Mutating an antibody against a four-helix bundle protein

The target is a four-helix bundle protein from Bacteroidota: MEKIEFIKQFKNRTKKLSVDIILMYNTLKKTEATKVIGYQIIKSATSTAANYRASCISRSKKEFYSKISITVEEADETVFWLEILRDSELASRKIIDPLLKEAEEIVKVVSKARKNTSFD

The starting antibody Fv, numbered sequentially along each chain, is: VH: QVQLVQSGAEVKKPGASVKVSCKAFGYTSTDDLIHWVRQAPGQGLEWVGWILVIIGLTRYAQKFQGRVTMTRDTSISTAYMELSRLRSDDTAVYYCARRNRRIRTAMDSWGQGTMVTVSS VL: DIQMTQSPSSVSASVGDRVTIACQASQYIDDYLNWYQQRPGKAPQLLIYKASNLASGVPSRFSGSGSGTDFTLTINSLQPEDFATYYCQQGYSTPYTFGGGTKLEIK

Predicted complex (target, then binder):
């Protein structure tokens, strides 16, 4: 797969995760707990998508590394909140497990992209 | 460099309650997950439950449900575990342990432990 | 509840040896397996999280592997300070159960 096609697909992948998380939140019983967690996870998921897109238009390797580092942190935070929803049983494993697997894959991909970035 | 400091050893009679405190130092975030784990003399580790500090959401192991209450006071960075209707087989060292959402580790910081002895 | 079975329950080894400790889950836990070291009289300390990731400050002689139900902790070139009890713990489903422990004794 060419680099340009991979980037296009991965931009869509991070956006799709954000949309899927919003749709999942819409199915939850609304309590103080689910509202606080929902705000946090929607913020981190959408930030992942936005910062990945920003990294793709970076003007330097240093700027790319900065943006991809934020992307890694926000993707990892998204994983954390999915784990909280699962382990608190505020959302079912049937709904959470596919989202959690996808978020973990996104973390792996963006972590590798950061690791492979050279400043020389 | 989070440090967790627990309250001192306690000796209780069967039927009493105990409340163990866990104070966090060198850190001000309210988004931690605080676990409680116990270890009877000469025995392995047993998970009691967790509390999500930001909202006070809790999960307990079924065997402690109805006897354990976990709370926190965010103004003094302190979590509490209260165990009621104590029995001799509740004699154990009780640990608090932290999972920081940013570093995505299981229980990456542990308190020093609080010995609770239940004897008639 | 998910039961975690560790083997062996104890092992005696010399400085410089390679030691392996096994942990088996009673059901699928993906890679949500953590390893802790507990020295006598001390609180447990995290060694490995998510099956194979070294925690901060853990020497590279420690490594973890496995997924699904079968996991291994390996200590290469055993050092005197590695005398401790080692616990596995699953983070897949509450309650987050621990293995029974493996006591490592230095000859």
């Amino acid at each position: 797969m060419e680099k340009i096609e991979f980037i296009k697909q991965f931009k869509n992948r991070t956006k799709k995760l954000s949309v899927d998380i919003i749709l999942m939140y819409n199915t939850l019983k609304k309590t103080e707990a689910t509202k606080v967690i929902g705000y946090q996870i929607i913020k981190s998921a959408t930030s992942t998508a936005a910062n990945y897109r920003a990294s793709c238009i970076s003007r330097s390797k240093k700027e790319f590394y900065s943006k991809i580092s934020i992307t890694v942190e926000e993707a990892d935070e998204t994983v954390f909140w999915l784990e909280i929803l699962r382990d608190s049983e505020l959302a079912s494993r049937k709904i959470i497990d596919p989202l959690l697997k996808e978020a973990e894959e996104i973390v792996k991909v963006v972590s590798k992209a950061r690791k492979n970035t050279s400043f020389d | 460099q989070v440090q967790l400091v627990q309250s001192g050893a306690e000796v209780k009679k069967p039927g009493a309650s105990v409340k163990v405190s866990c104070k966090a130092f060198g850190y001000t975030s309210t988004d931690d997950l605080i676990h409680w784990v116990r270890q009877a003399p000469g025995q392995g580790l047993e998970w009691v439950g967790w509390i999500l500090v930001i909202i006070g959401l809790t999960r307990y192991a079924q065997k402690f449900q109805g006897r354990v209450t976990m709370t926190r006071d965010t103004s003094i960075s302190t979590a509490y575990m209260e165990l009621s209707r104590l029995r001799s087989d509740d004699t154990a060292v009780y640990y608090c342990a932290r999972r920081n959402r940013r570093i995505r580790t299981a229980m990456d910081s542990w308190g020093q432990g609080t010995m609770v002895t239940v004897s008639s | 509840d998910i039961q975690m079975t560790q083997s062996p329950s104890s092992v005696s080894a010399s400085v410089g040896d390679r030691v392996t400790i096994a942990c088996q889950a009673s059901q699928y836990i993906d890679d949500y397996l953590n390893w802790y070291q507990q020295r006598p009289g001390k609180a447990p300390q995290l060694l490995i999280y998510k099956a194979s990731n070294l925690a901060s400050g853990v020497p590279s002689r420690f490594s973890g592997s496995g997924s699904g139900t079968d996991f291994t902790l390996t200590i290469n070139s055993l050092q005197p300070e590695d005398f401790a009890t080692y616990y596995c713990q699953q983070g897949y489903s509450t309650p987050y159960t621990f293995g029974g422990g493996t006591k490592l004794e230095i000859k």

Every structure and binding effect here is a computer prediction, not a measurement.

What do light Y92L and S93P do to the starting template? They make it less likely to bind, by the model. The backbone hydrogen bond at light 92 moves from the target's R93 to its R86, and proline loses the serine's faint touch on R93. Proline restricts the backbone, so it may reshape this loop. Neither mutation is kept.

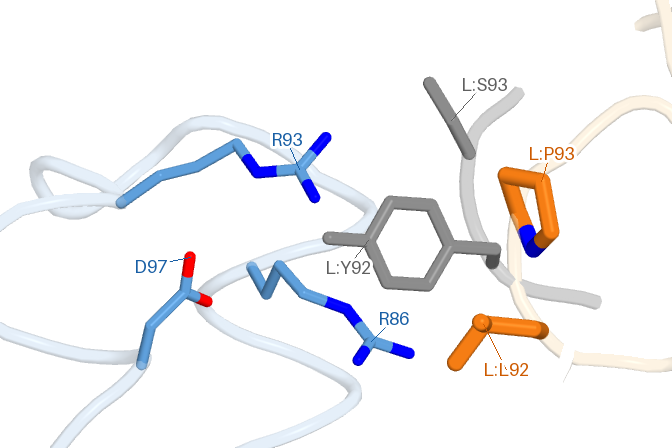
Light Y92L and S93P near target R86, R93 and D97, with old side chains gray, new ones orange and target residues blue. Each close-up shows one of several predicted models, with close polar atoms joined by dashes; only those that persist from model to model count as bonds in the text.

How about heavy L33I with R59L? This variant is predicted to be much less likely to bind. In the template, heavy L33 rests on target I84, while heavy R59 hydrogen-bonds to the backbone of target D87 and lies against S88. A leucine side chain cannot make that bond, but the variant has no reliable docked structure to confirm the cause.

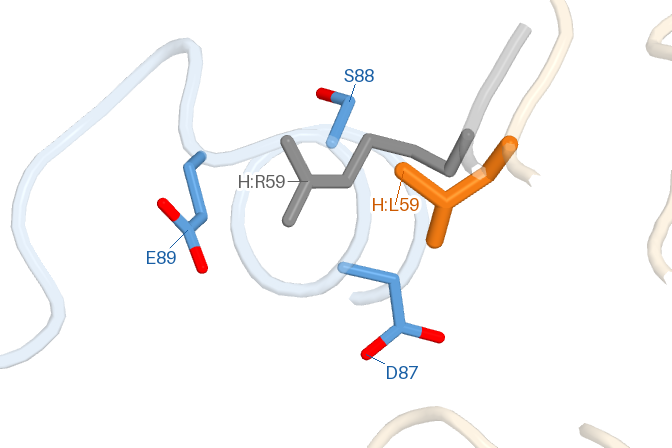
Heavy R59L beside target D87, S88 and E89.

What follows from heavy R101N and light Y32M? Binding becomes less likely, by the model. The arginine forms a salt bridge with target E77 and leans on F80 and W81, and the tyrosine meets target E83 and hydrogen-bonds to E104. The replacements probably give up those polar links, though their placement is uncertain.

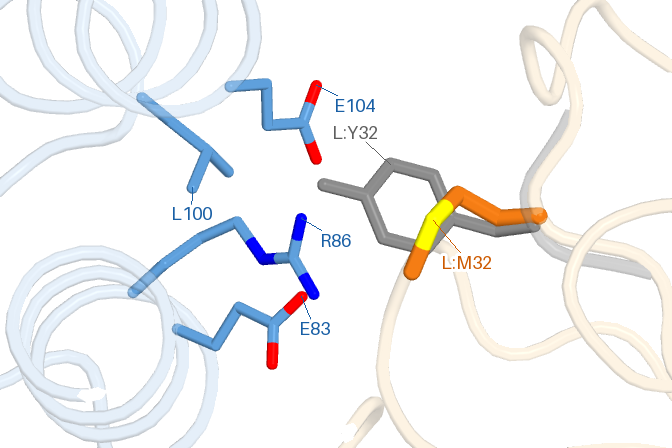
Light Y32M overlaid on the template's pose, near target E83, R86 and E104.

And heavy L52I with I55M? The model rates this pair much less likely to bind and cannot place it with confidence. Heavy L52 normally sits against target W81, and heavy I55 against target A33, V36 and I37. Both replacements are also hydrophobic, which suggests that shape matters on this patch.

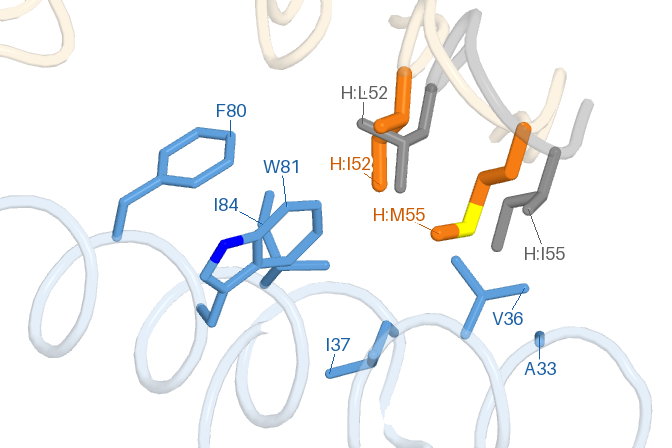
Heavy L52I and I55M among target A33, V36, I37 and W81.

What happens with light T94V and Y96F? The variant is more likely to bind, by the model, and becomes the template. Each mutation removes a hydroxyl near target D87. Valine grazes it as threonine does, while phenylalanine lies against it in place of tyrosine's hydrogen bond. Light Y92 also settles against target R93. Perhaps the hydroxyls do not repay the cost of leaving water.

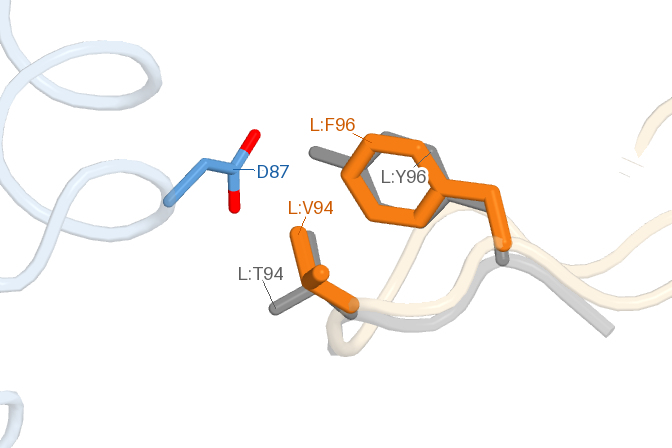
Light T94V and Y96F around target D87.

Where do heavy L57S and R59N lead? To a variant the model finds much less likely to bind. Heavy L57 only brushes target S88 and L90, but heavy R59 bonds to the target's D87 backbone and, in this template, forms a salt bridge with E89. Short, neutral asparagine probably cannot replace it, although no dependable structure emerges.

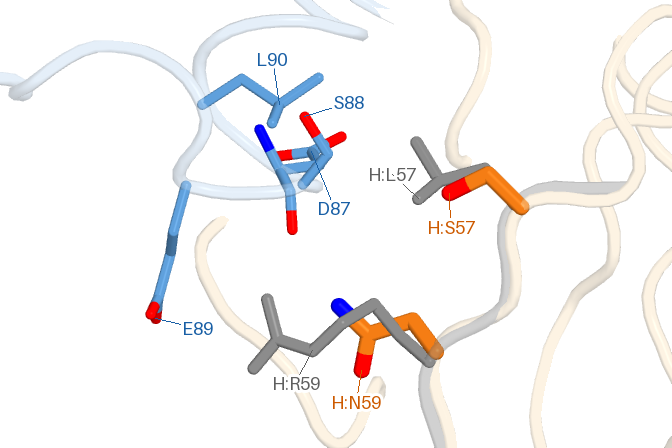
Heavy L57S and R59N overlaid on the template's pose, near target D87, S88, E89 and L90.

What about heavy R101Y with light G91S? The predicted chance of binding is about the same, so the template stays. Tyrosine gives up the salt bridge to target E77 but still touches it, and hydrogen-bonds to the backbone of E73. Light 91 loses its backbone bond to target R86, and heavy R104 its salt bridge to target E104. Gains and losses may cancel.

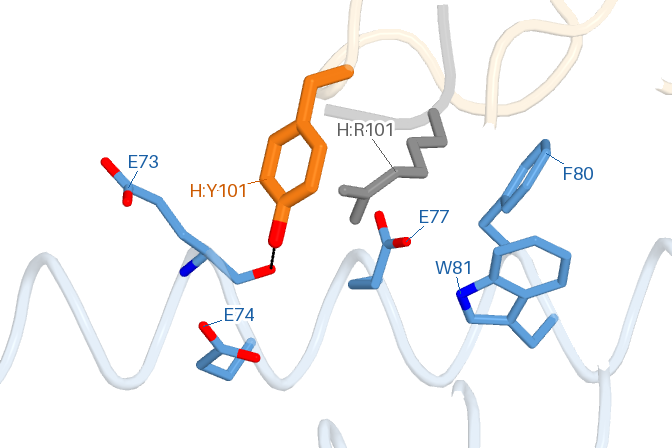
Heavy R101Y near target E73, E77, F80 and W81.

How do heavy R101L and light F96I fare? By the model, they leave the antibody less likely to bind. Leucine covers target E77, F80 and W81 without a salt bridge, and isoleucine loses the phenylalanine's steady contact with target D87. Either loss could be responsible.

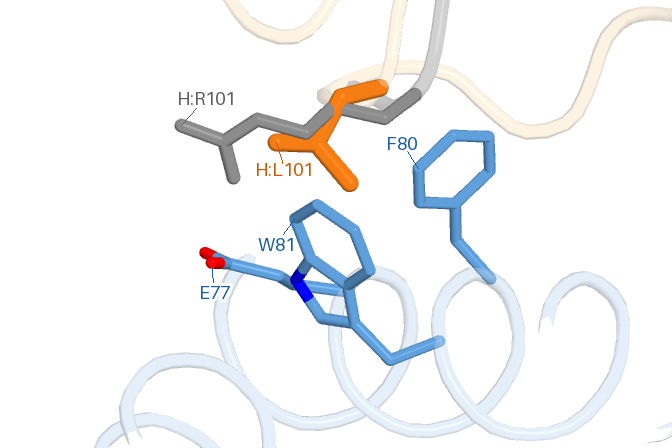
Heavy R101L with target E77, F80 and W81.

What if heavy D31N accompanies heavy R101Y? The model finds this variant much more likely to bind, and it becomes the template. Asparagine keeps the contact with target W81 while removing a negative charge close to E77. Tyrosine lies on target E77 and F80, and heavy L33 and L52 gain hydrophobic contacts. Less repulsion and better packing plausibly outweigh the salt bridges lost at heavy 101 and 104, but neither mutation can take sole credit.

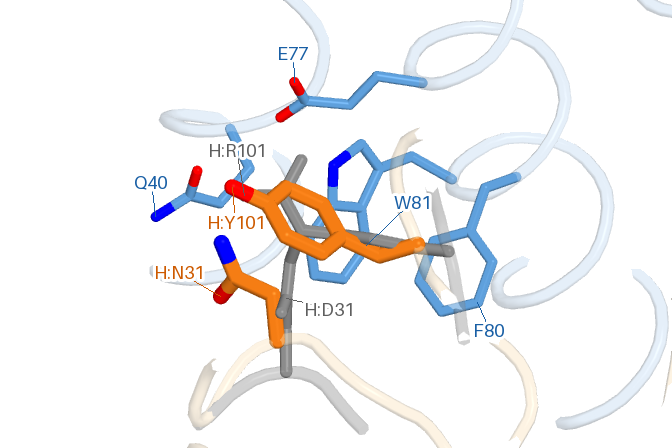
Heavy D31N and R101Y near target Q40, E77, F80 and W81.

What comes of heavy L33W and I103Y? Predicted binding is much less likely. Heavy L33 nestles against target F80 and I84, whereas heavy I103 only skims target D76. Tryptophan may be too bulky for the leucine's place, though the model offers no trustworthy pose to check.

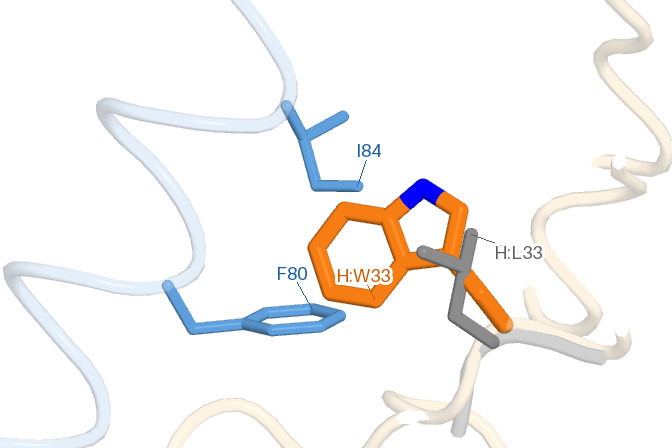
Heavy L33W overlaid on the template's pose, with target F80 and I84.

How does the model treat heavy I54L with N100H? As about equally likely to bind, leaving the template unchanged. Leucine takes over isoleucine's contact with target V36, and histidine stays as marginal to target F80 as asparagine. Both positions seem to tolerate these swaps, even though heavy L52 loses contact with target I37 and I84.

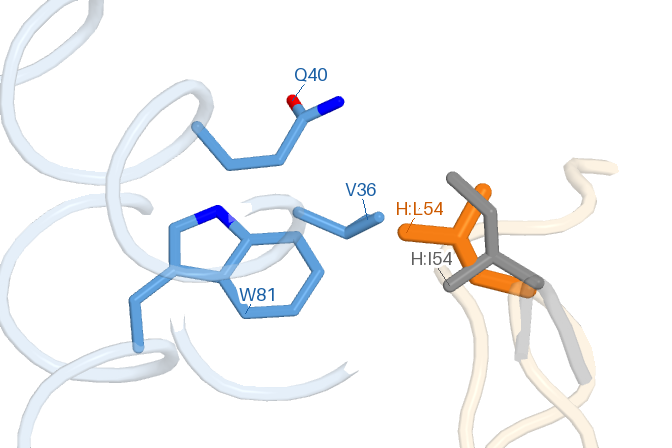
Heavy I54L near target V36, Q40 and W81.

What do heavy R102K and light G91S bring? A variant much less likely to bind, by the model. The arginine rests on target E77, while lysine merely grazes D76, and heavy L52 slips off target I37. This time the serine keeps the backbone bond to target R86. That points tentatively to the lysine, but the serine could carry a cost that heavy R101Y masked earlier.

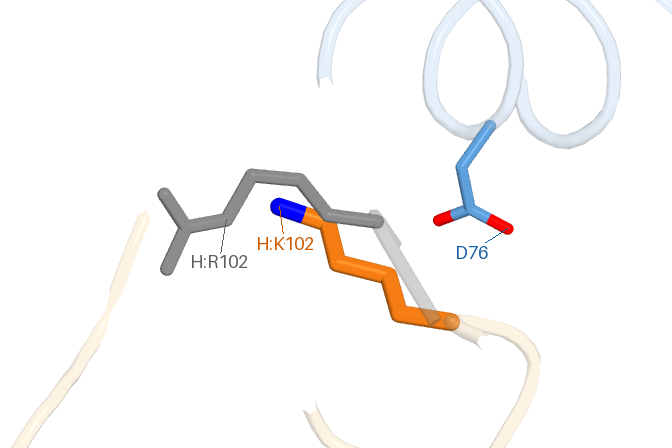
Heavy R102K near target D76, with the template overlaid on the variant's pose.

And heavy N31F with Y101Q? Binding is much less likely in the model. Phenylalanine adds target Q40 to the contact with W81, but glutamine keeps only F80 and lets go of E77. Heavy L52 and I54 also lose target I37 and V36, respectively, so the larger residue at heavy 31 may disturb the neighboring loop.

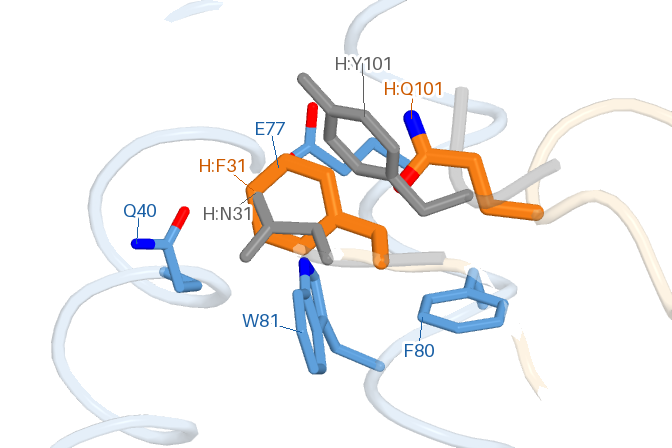
Heavy N31F and Y101Q with target Q40, E77, F80 and W81.

What is the effect of heavy R59K and light Y32R? The model judges the variant less likely to bind. Lysine keeps the links to target D87 and E89 but loses S88. At light 32, arginine trades tyrosine's packing and hydrogen bond with target E83 for salt bridges to E83 and E104. Heavy W50 also shifts from target D87 to I84. The added charge pairs apparently do not make up for the altered fit.

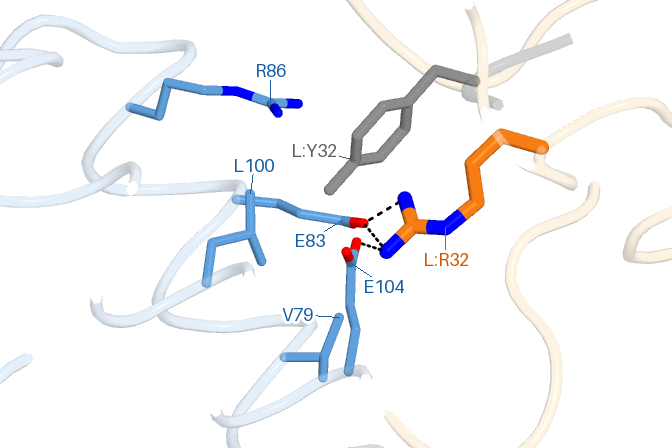
Light Y32R near target E83, R86 and E104.

How about heavy N31I and light K50H? Together they are predicted to make binding much less likely. Isoleucine reaches target F80 as well as W81, but histidine, usually neutral, gives up the lysine's salt bridge to target E104. Heavy R104 picks up a bridge to that glutamate, so the contacts do not fully explain the drop.

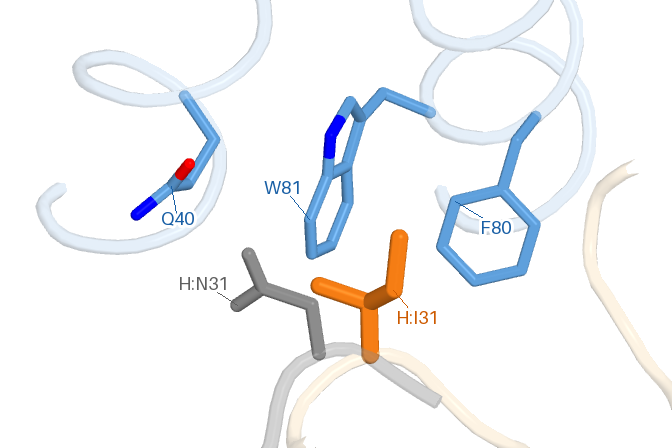
Heavy N31I beside target Q40, F80 and W81.

What happens with heavy N31D and light F96Y? This variant is much less likely to bind, by the model. Both mutations restore starting residues: aspartate again puts a negative charge near target E77, and tyrosine regains its hydrogen bond to target D87. Repulsion and the cost of burying a hydroxyl both fit the earlier results, but their shares cannot be separated.

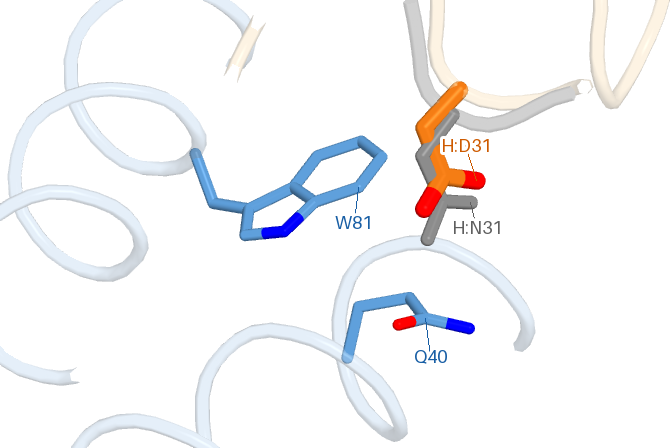
Heavy N31D near target Q40 and W81.

What do heavy I55Y and I103R do? They make binding much less likely, according to the model. Tyrosine keeps target V36, reaches W81 and hydrogen-bonds to Q40, but leaves A33 and I37. Heavy L52 loses target I37, F80 and W81, while heavy 103 still only skims target D76. The large ring probably crowds heavy L52 off its patch.

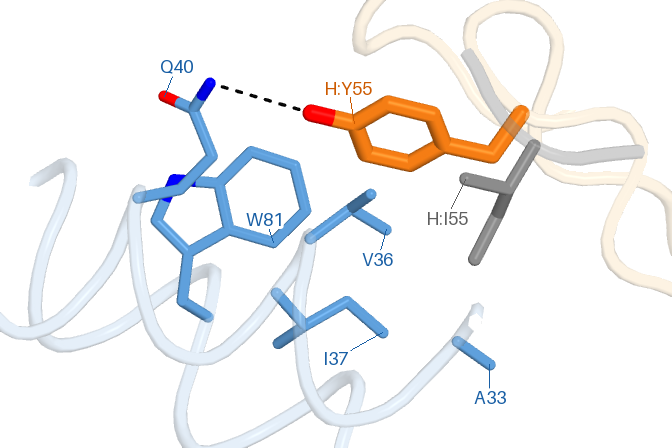
Heavy I55Y among target A33, V36, I37, Q40 and W81.

The best design overall carries heavy D31N and R101Y with light T94V and Y96F, and the model finds it much more likely to bind than the start: VH: QVQLVQSGAEVKKPGASVKVSCKAFGYTSTNDLIHWVRQAPGQGLEWVGWILVIIGLTRYAQKFQGRVTMTRDTSISTAYMELSRLRSDDTAVYYCARRNYRIRTAMDSWGQGTMVTVSS VL: DIQMTQSPSSVSASVGDRVTIACQASQYIDDYLNWYQQRPGKAPQLLIYKASNLASGVPSRFSGSGSGTDFTLTINSLQPEDFATYYCQQGYSVPFTFGGGTKLEIK

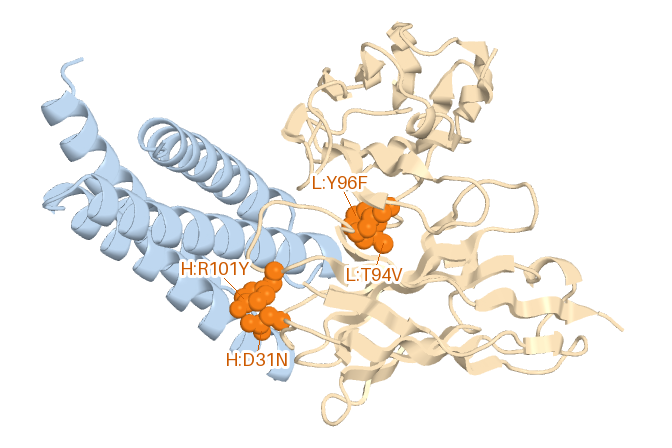
The final complex, with the target pale blue, the antibody pale orange and the mutated side chains as orange spheres.

So what does this target want? The predictions favor closely fitting aliphatic side chains on its hydrophobic face: heavy L33 on target F80 and I84, heavy L52 across target I37, F80, W81 and I84, and heavy I55 on target A33, V36 and I37. Heavy 54 accepts isoleucine or leucine. Around target E77 and W81, they favor a small, neutral, polar residue at heavy 31 together with tyrosine at heavy 101 and arginine at heavy 102.

Along the target's other acidic residues, the favored design mixes positive charges with aromatic rings. Heavy R59, heavy R99 and light K50 pair with target E89, E83 and E104, respectively. Light Y32 hydrogen-bonds to target E83, and heavy W50 with light V94 and F96 surrounds target D87.

Because the mutations come in pairs, advice on single positions remains an inference. Still, the predictions argue against an acidic or large hydrophobic residue at heavy 31, bulky rings at heavy 33 or 55, replacing heavy R59, and adding a salt bridge or hydrogen bond at the expense of packing.